# Designing an antibody Fv against an archaeal thioredoxin 1

Target, thioredoxin 1: MEVKVLDFTGKWCSTCIVLDKILESEVIPKYKGRVEFAKIDIEEKENLAEQHEILSVPTLILLKDGEEVWRKSGSISKDEVIKKLDEAVK

Starting Fv: VH: EVQLLESGGGLVQPGGSLRLSCAASGFTFSKYIMAWVRQAPGKGLEWVSLLLRRRGTAYYADSVKGRFTISRDNSKNTLFLQMNRLRVEDTAVYFCVRAKGLFSSGFDLWGRGTLVTVSS VL: DIQMTQSPSTLSASVGDRVTMTCRASQTISKFLAWYQQKPGKAPKLLIYQASKLQSGIPSRFSGSGSGTEFTLTISSLQPDDVATYYCQQLMPPRTFGLGTKVEIK

Computed backbone of the complex, before any changes:
Amino acid sequence: MEVKVLDFTGKWCSTCIVLDKILESEVIPKYKGRVEFAKIDIEEKENLAEQHEILSVPTLILLKDGEEVWRKSGSISKDEVIKKLDEAVK
Amino acid sequence: EVQLLESGGGLVQPGGSLRLSCAASGFTFSKYIMAWVRQAPGKGLEWVSLLLRRRGTAYYADSVKGRFTISRDNSKNTLFLQMNRLRVEDTAVYFCVRAKGLFSSGFDLWGRGTLVTVSS
Amino acid sequence: DIQMTQSPSTLSASVGDRVTMTCRASQTISKFLAWYQQKPGKAPKLLIYQASKLQSGIPSRFSGSGSGTEFTLTISSLQPDDVATYYCQQLMPPRTFGLGTKVEIK
């Protein structure tokens, strides 16, 4: 079983900066070895952002065995991310 | 020839319905994001609706949400806009437009537009 | 929603003048901005995308600059054919337009 988070982000995006710091300090360490995190800058990876139909940043996409099981854009809380990841890894 | 050609505009009373069509030719229609942009007489441009190519996800301006429906038929290279419960403020020239991508391109091909007049 | 403010609303200049107009976004939109030209009775035409990239077939006297919240369209030497209204558009949904800058020959 493979759990992966795609974090679509932008350098100019202040809400992305806040979310990315929270993910790096409080979320990623909690799931080390259980969840793969990929940070994807939409300015650098435009084709990948288009492939996933990213309309805005930040957008998190949760993949379980390559299949999208959840996504959220905009205002994303730490607690919601942890809840979804706990559900996916069990 | 690469073009978009709108049809279906006309005069309609408030509360009425119209269906706009946009025929695409000269390019692979299914590979493009399609949209409608309108322009009221003497006014600026207003985005109306956008239809993604892969999942068929549609987005609408708040002013038309719940009343307008965008759709496409890739086998006929045709984009549609179903307009219900029309209001006087919906009076405009409606342009069919395409884009190569969400963030990376503007609307690089425009039809000539079709006029919708909503009057009591 | 992100609001796009264009200035000036009307701009008069002589043939050969360097013309600049601005577009301001209410929130940062990075480089995701386009410029269009529209002549009376015609559909708009894409000039610039991603703030500064010239669309194929557009004369090199047109250029765009800016990032974040402030953007500029420049015509290096105004020609009679450039009399039109110019619109900016942010390229993230909902893809809002500015109100336009009308360019005239004085």
């Amino acid at each position: 079983m493979e759990v992966k988070v795609l974090d679509f982000t932008g350098k100019w995006c202040s809400t992305c900066i806040v979310l990315d710091k929270i993910l790096e300090s409080e979320v990623i360490p909690k799931y080390k070895g259980r969840v793969e995190f990929a940070k994807i800058d939409i300015e650098e990876k435009e084709n990948l952002a288009e492939q996933h139909e990213i309309l805005s940043v930040p957008t998190l996409i949760l993949l379980k065995d390559g299949e999208e099981v959840w996504r959220k854009s905009g205002s994303i809380s730490k607690d919601e991310v942890i809840k979804k990841l706990d559900e996916a890894v069990k | 020839e690469v073009q978009l050609l709108e049809s279906g505009g006309g005069l309609v009373q408030p509360g009425g319905s119209l269906r706009l069509s946009c025929a695409a030719s000269g390019f692979t229609f299914s590979k493009y994001i399609m949209a409608w942009v309108r322009q009221a007489p003497g006014k600026g441009l207003e985005w109306v609706s956008l239809l993604l190519r892969r999942r068929g996800t549609a987005y609408y301006a708040d002013s038309v949400k719940g009343r307008f429906t965008i759709s496409r038929d890739n086998s006929k290279n045709t984009l549609f806009l179903q307009m219900n419960r029309l209001r006087v403020e919906d009076t405009a020239v409606y342009f069919c437009v395409r884009a190569k991508g969400l963030f990376s391109s503007g609307f690089d091909l425009w039809g000539r537009g079709t006029l919708v007049t909503v009057s009591s | 929603d992100i609001q796009m403010t264009q200035s000036p609303s009307t701009l008069s200049a002589s043939v050969g003048d360097r013309v600049t107009m601005t577009c301001r976004a209410s929130q940062t939109i990075s480089k995701f901005l386009a410029w269009y030209q529209q002549k009376p009775g015609k559909a708009p035409k894409l000039l610039i995308y991603q703030a500064s990239k010239l669309q194929s077939g557009i004369p090199s006297r047109f250029s765009g600059s800016g990032s974040g919240t402030e953007f500029t369209l420049t015509i290096s030497s105004l020609q009679p054919d450039d009399v039109a209204t110019y619109y900016c558009q942010q390229l993230m949904p909902p893809r809002t337009f500015g109100l336009g800058t009308k360019v005239e020959i004085k």

All structures and binding outcomes here come from computational prediction, with nothing measured in an assay. Antibody residues always carry HC (heavy chain) or LC (light chain) and are numbered sequentially along each chain; unlabelled residues are the target's.

The site combines acidic residues (E43, E46, E50, E53) with hydrophobic ones (W12, I42, I54, L55). Initially, the HC loops lie mainly against E50 to L55, while the LC loops reach W12, E43 and E46. Each trial modifies the template, the best design so far, and is compared with it.

## Trial 1: HC F103Y

Q: HC F103 rests against I42, I54 and L55. What does a hydroxyl change?

A: The substitution is predicted to be neutral, so the template stays. Tyrosine keeps I42 and I54, trades L55 for A49, and hydrogen-bonds with E50 and the I54 backbone. The new bonds may merely repay the cost of burying a polar group.

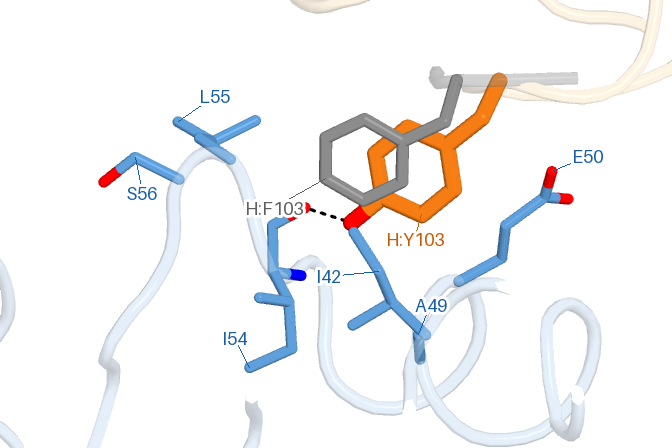
HC F103Y near I42, I54 and L55, with the old side chain gray, the new one orange and target residues blue. These views use one predicted model apiece and draw its polar contacts as dashes; the discussion ignores those that don't recur across predictions.

## Trial 2: HC R55V, HC Y59K, LC S30T

Q: HC R55 has a backbone hydrogen bond with E53, HC Y59 contacts L55, and LC S30 touches W12 and hydrogen-bonds to E43. How do valine, lysine and threonine fare?

A: The set is predicted to be deleterious and is dropped. No reliable binding arrangement emerges, leaving the cause uncertain, though lysine seems a poor partner for L55.

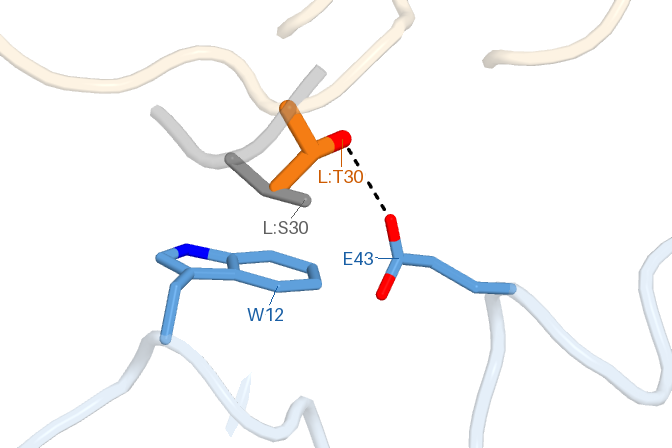
LC S30T beside W12 and E43.

## Trial 3: HC F103K, LC S30G

Q: What happens when lysine replaces HC F103, against I42, I54 and L55, and glycine replaces LC S30, by W12 and E43?

A: Strong destabilization is predicted, and the template stands. The Fv cannot be placed confidently. Plausibly, a charge suits the hydrophobic patch badly, while glycine has no hydroxyl for E43.

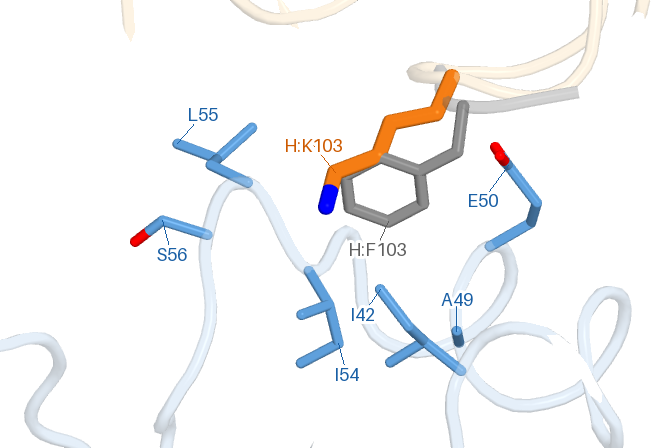
HC F103K with I42, I54 and L55.

## Trial 4: HC L52P, HC R53Y, HC G101N

Q: HC L52 contacts E53 and L55, HC R53 forms a salt bridge with E50, and HC G101 grazes E50. What follows from changing all three?

A: They are predicted to destabilize the complex and are discarded. The pose is uncertain, but tyrosine cannot keep the salt bridge, and proline may distort CDR-H2.

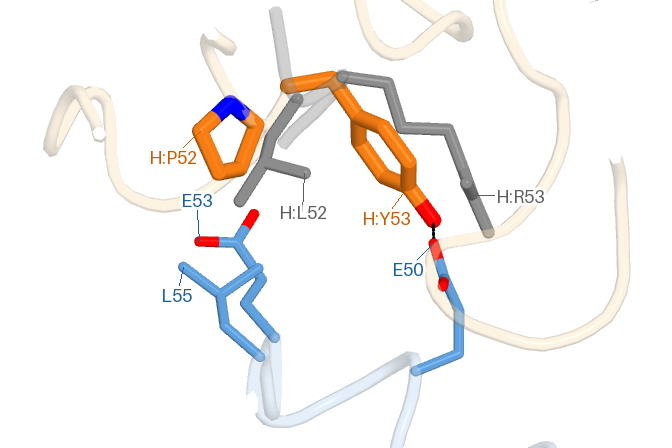
HC R53Y and HC L52P near E50, E53 and L55.

## Trial 5: HC R54Y

Q: HC R54 lies against E53, with a backbone hydrogen bond to it. How does tyrosine compare?

A: It is predicted to be beneficial and enters the template. Both interactions persist, while HC L102 loses its backbone bond to E50. The contacts do not explain the gain, but arginine had no salt bridge to lose here.

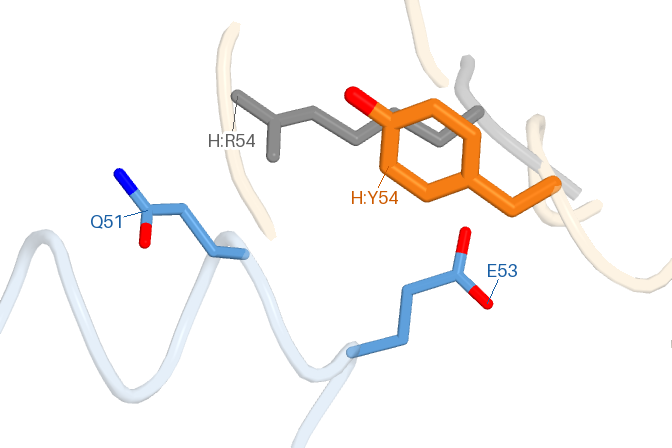
HC R54Y beside Q51 and E53.

## Trial 6: LC I29L, LC F32L, LC P93N

Q: LC I29 has no lasting target contact, LC F32 meets W12, I42 and E43, and LC P93 touches L55. What do these replacements do?

A: Together they are predicted to be deleterious, and none is kept. LC L29 stays clear of the target and LC N93 retains L55, but LC L32 only brushes E43, and the salt bridge from LC K31 to E46 disappears. Losing the ring may outweigh new CDR-H2 contacts.

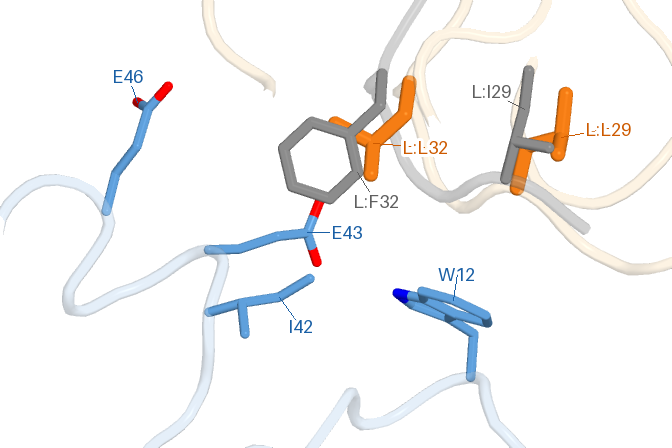
LC F32L and LC I29L with W12, I42, E43 and E46.

## Trial 7: HC L52I, LC F32W, LC P93L

Q: HC L52 touches E53 and L55, LC F32 touches W12, I42 and E43, and LC P93 touches L55. What if their hydrophobic shapes change?

A: The trial is predicted to destabilize the complex, leaving the template unchanged. LC L93 holds L55, but HC I52 keeps only E53 and LC W32 only W12. Shape seems to matter beyond hydrophobicity.

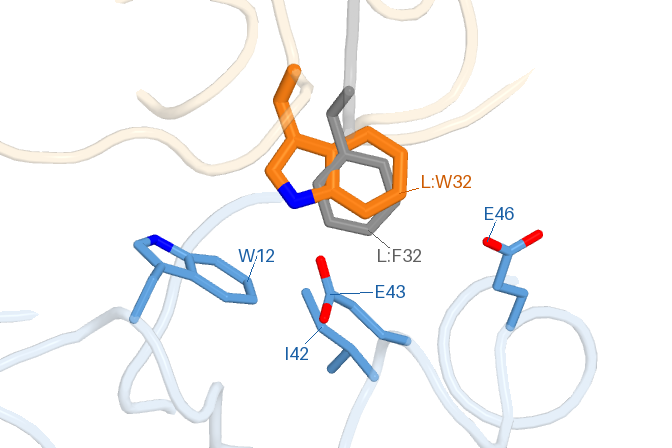
LC F32W near W12, I42 and E43.

## Trial 8: HC F103L, HC S104A, LC F32L

Q: HC F103 now contacts I42, A49 and I54, HC S104 hydrogen-bonds to E50, and LC F32 meets W12, I42 and E43. How do smaller side chains fare?

A: They are predicted to be strongly deleterious and are set aside. No dependable pose results. Removing both rings around I42 along with a hydroxyl may be too much at once.

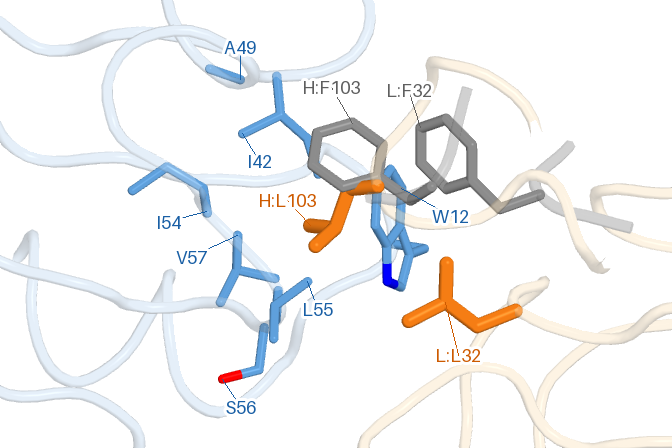
HC F103L and LC F32L around W12, I42, A49 and I54.

## Trial 9: HC L102I, LC T28N, LC F32V

Q: HC L102 lies along E53, I54 and L55, LC T28 touches W12, and LC F32 spans W12, I42 and E43. What do these substitutions bring?

A: Destabilization is predicted, so the template remains. HC I102 shifts to E46 and E50, LC N28 keeps W12, and LC V32 scarcely reaches E43. HC Y54 also leaves E53. Reduced hydrophobic contact is a likely cost.

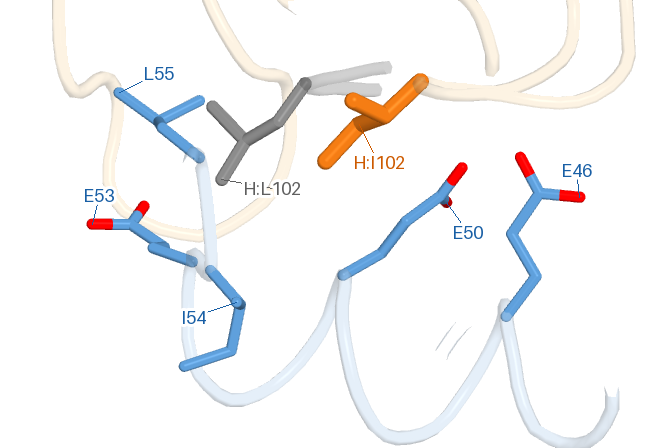
HC L102I with E46, E50, E53, I54 and L55.

## Trial 10: HC Y54N

Q: HC Y54 sits against E53 and makes a backbone hydrogen bond to it. What does asparagine do there?

A: This substitution is predicted to be deleterious, and tyrosine stays. Asparagine makes the same contacts, so they offer no explanation. Since tyrosine also outperforms arginine, its flat, rigid ring may fit this surface better.

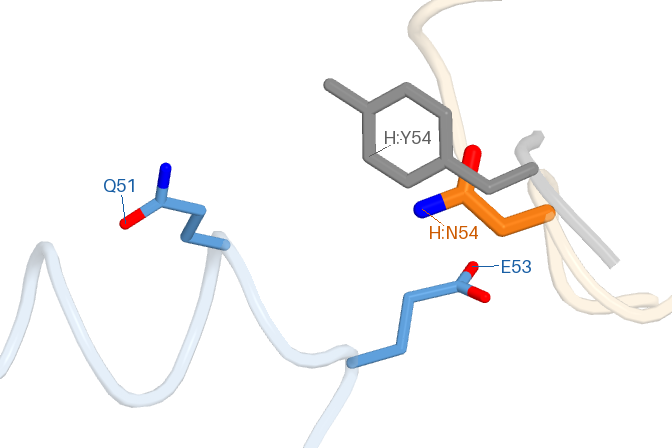
HC Y54N beside Q51 and E53.

## Trial 11: LC F32Y, LC M92F

Q: LC F32 contacts W12, I42 and E43, and LC M92 contacts W12. What is the effect of tyrosine and phenylalanine?

A: The pair is predicted to stabilize the complex and joins the template. LC Y32 touches and hydrogen-bonds to E43, while LC F92 meets W12. The pose shifts, drawing CDR-H2 from E53 toward E50. A hydroxyl facing acid and a ring facing tryptophan could each contribute.

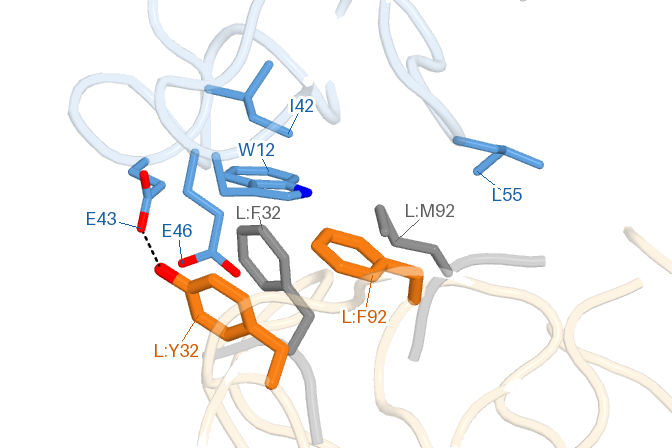
LC F32Y and LC M92F near W12, I42 and E43.

## Trial 12: HC L102Q, HC S104L, LC P93L

Q: HC L102 now lies against E46 and E50, HC S104 hydrogen-bonds to E46, and LC P93 touches L55. How does the complex respond?

A: The combination is predicted to be beneficial and becomes the template. The pose moves again: HC Q102 only skims E50, while HC L104, LC L93 and HC L52 gather on L55. This hydrophobic cluster may explain the gain, although LC P93L also appeared in the deleterious trial 7.

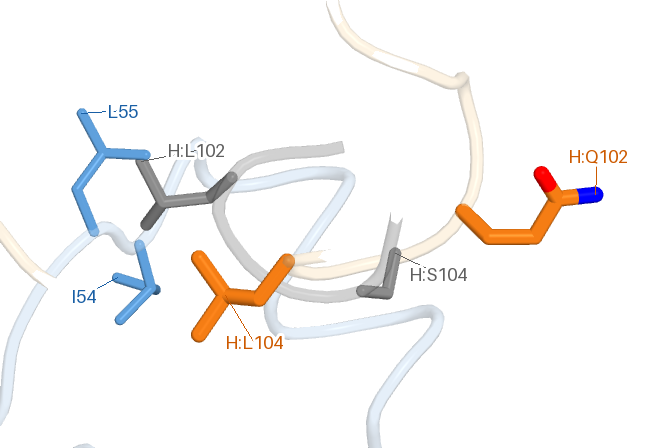
HC L102Q and HC S104L near I54 and L55, with the old binder laid onto the new pose.

## Trial 13: HC L104V, LC Y32D

Q: HC L104 contacts L55, while LC Y32 touches E43 and now hydrogen-bonds to E46. What about valine and aspartate?

A: The pair is predicted to destabilize the complex severely and is dropped. No trustworthy pose is found. Aspartate probably repels the nearby glutamates, and valine may fall short of L55.

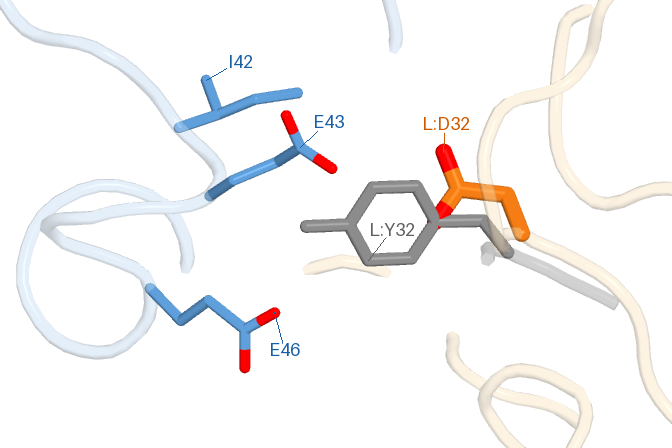
LC Y32D near I42, E43 and E46, with the variant laid onto the earlier design's pose.

## Trial 14: HC G101R, HC F103L

Q: HC G101 is just within reach of E50, and HC F103 contacts I42, E46, A49, E50 and I54. How do arginine and leucine compare?

A: The predicted effect is neutral, and the template is retained. HC R101 forms a salt bridge with E50, while HC L103 keeps every partner but I54. HC Y54 loses its backbone bond to E53, so gains and losses may cancel.

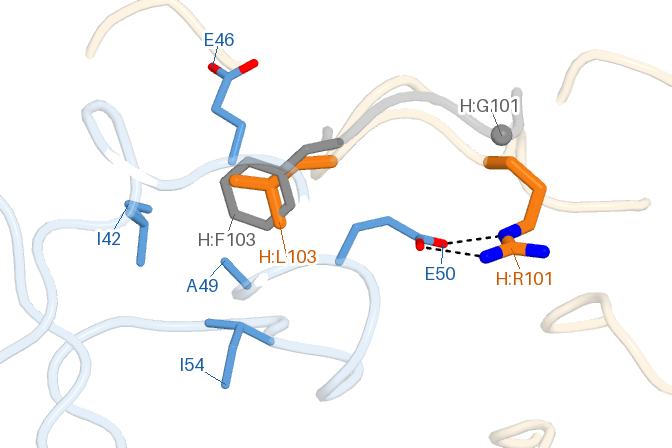
HC F103L and HC G101R with I42, E46, A49, E50 and I54.

## Trial 15: HC Y59T, HC L104F, LC S30F

Q: HC Y59 and HC L104 both touch L55, and LC S30 meets W12 and hydrogen-bonds to E43. What comes of a threonine and two phenylalanines?

A: They are predicted to be strongly deleterious and are not adopted. HC T59 hardly reaches L55, HC F104 adds I42 and I54, and LC F30 spreads toward G10, K11, C13 and V57 without the E43 bond. HC R53 loses hydrogen bonds with E50 and E53, suggesting that the added bulk disturbs the fit.

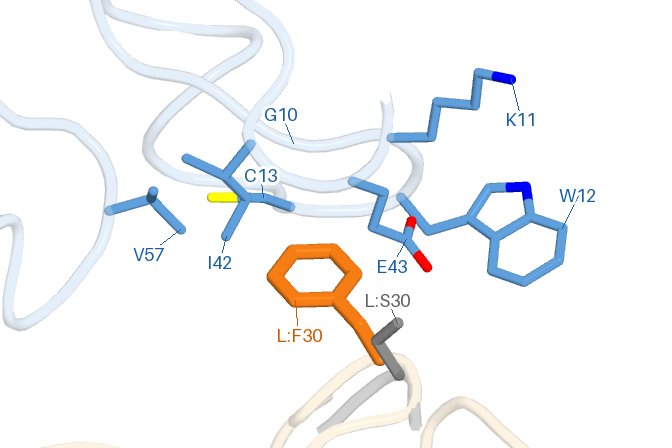
LC S30F among G10, K11, W12, C13, I42, E43 and V57.

## Trial 16: HC L52Y, HC R55I, LC F92Y

Q: HC L52 contacts E53 and L55, HC R55 now forms a salt bridge with E68 close to the like-charged R71, and LC F92 meets W12, I42 and S56. What do the replacements yield?

A: A large destabilization is predicted, and the template stands. HC Y52 gains a hydrogen bond to the E53 backbone, but HC I55 loses touch with the target and LC Y92 leaves W12. Those losses probably dominate.

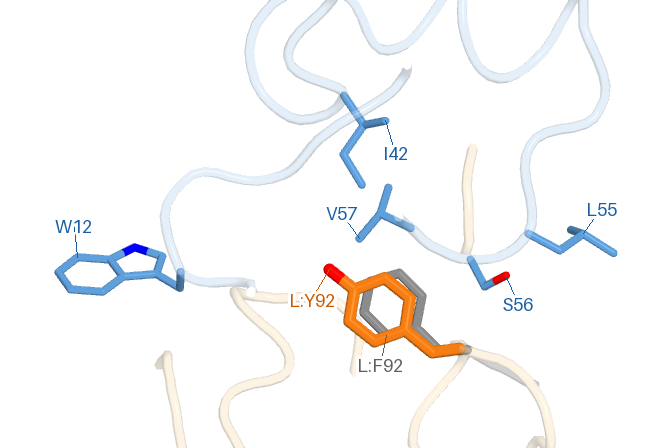
LC F92Y near W12, I42, L55 and S56.

## Trial 17: HC R55W, HC G101V, LC F92V

Q: HC R55 pairs with E68, HC G101 grazes E50, and LC F92 contacts W12, I42 and S56. How do tryptophan and two valines fare?

A: This set is predicted to be highly deleterious and is discarded. HC W55 hydrogen-bonds to E68 without a salt bridge, HC V101 stays marginal, and LC V92 keeps only S56. As in trial 16, losing the charge pair and the ring against W12 may be responsible.

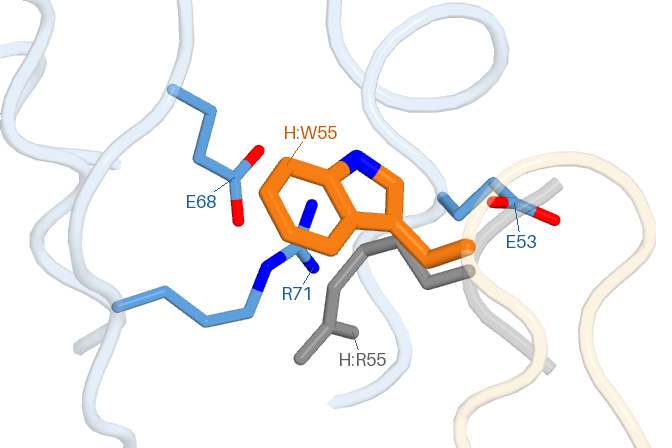
HC R55W with E53, E68 and R71.

## Trial 18: HC G101R, HC F103L, LC R95I

Q: HC G101 skims E50, HC F103 lies against I42, E46, A49, E50 and I54, and LC R95 lightly touches L55. What happens when all three change?

A: The trial is predicted to stabilize the complex and becomes the template. HC R101 and HC L103 behave as in the neutral trial 14, which points to LC R95I as the difference in this background. LC I95 makes no lasting target contact, so its effect is probably indirect. Removing a charge near L55 may help HC L50, which now contacts L55 as HC L52 lets go.

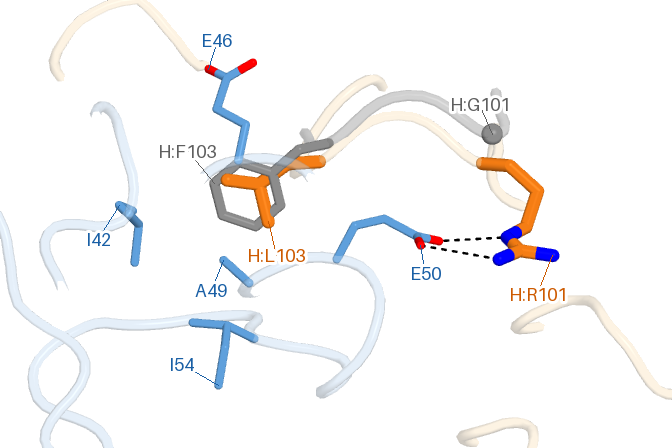
HC F103L and HC G101R beside I42, E46, A49, E50 and I54.

## The resulting design

The best design overall comes from trial 18: VH: EVQLLESGGGLVQPGGSLRLSCAASGFTFSKYIMAWVRQAPGKGLEWVSLLLRYRGTAYYADSVKGRFTISRDNSKNTLFLQMNRLRVEDTAVYFCVRAKRQLLSGFDLWGRGTLVTVSS VL: DIQMTQSPSTLSASVGDRVTMTCRASQTISKYLAWYQQKPGKAPKLLIYQASKLQSGIPSRFSGSGSGTEFTLTISSLQPDDVATYYCQQLFLPITFGLGTKVEIK

It carries HC R54Y, G101R, L102Q, F103L and S104L, with LC F32Y, M92F, P93L and R95I. Its interface is confidently modelled, and it is predicted to bind far better than the starting Fv.

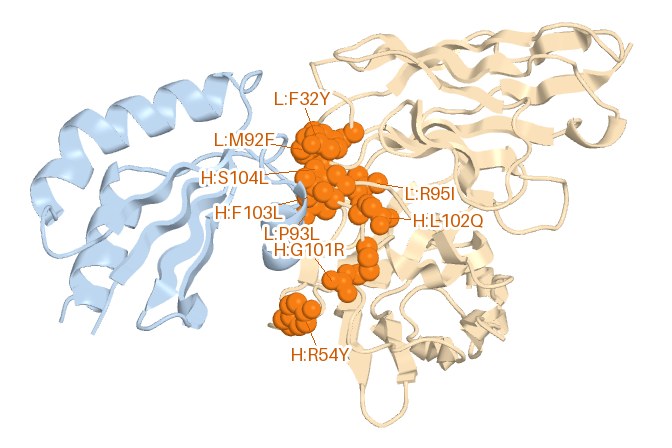
The whole final complex, with the target pale blue, the binder pale orange and side chains that differ from the start as orange spheres.

## What this target wants from a binder

The predictions favor hydrophobic side chains on the target's nonpolar patches: leucines at HC 50, HC 104 and LC 93 around L55, phenylalanine at LC 92 against W12, and leucine or an aromatic ring at HC 103 by I42 and A49. Isoleucine is preferred to arginine at LC 95.

For the acidic residues, they favor positive charges and hydrogen-bond donors: HC R53 at E50 and E53, HC R101 at E50, HC R55 at E68, LC K31 and LC Y32 at E46, and LC S30 at E43. Charge is not always preferred, since tyrosine does best of the residues tried at HC 54, against E53.

The predictions disfavor a non-aromatic or acidic residue at LC 32, lysine at HC 103, and replacing HC L52, HC R55, HC Y59 or LC S30. These warnings come from combined substitutions, so blame for any single position remains an inference.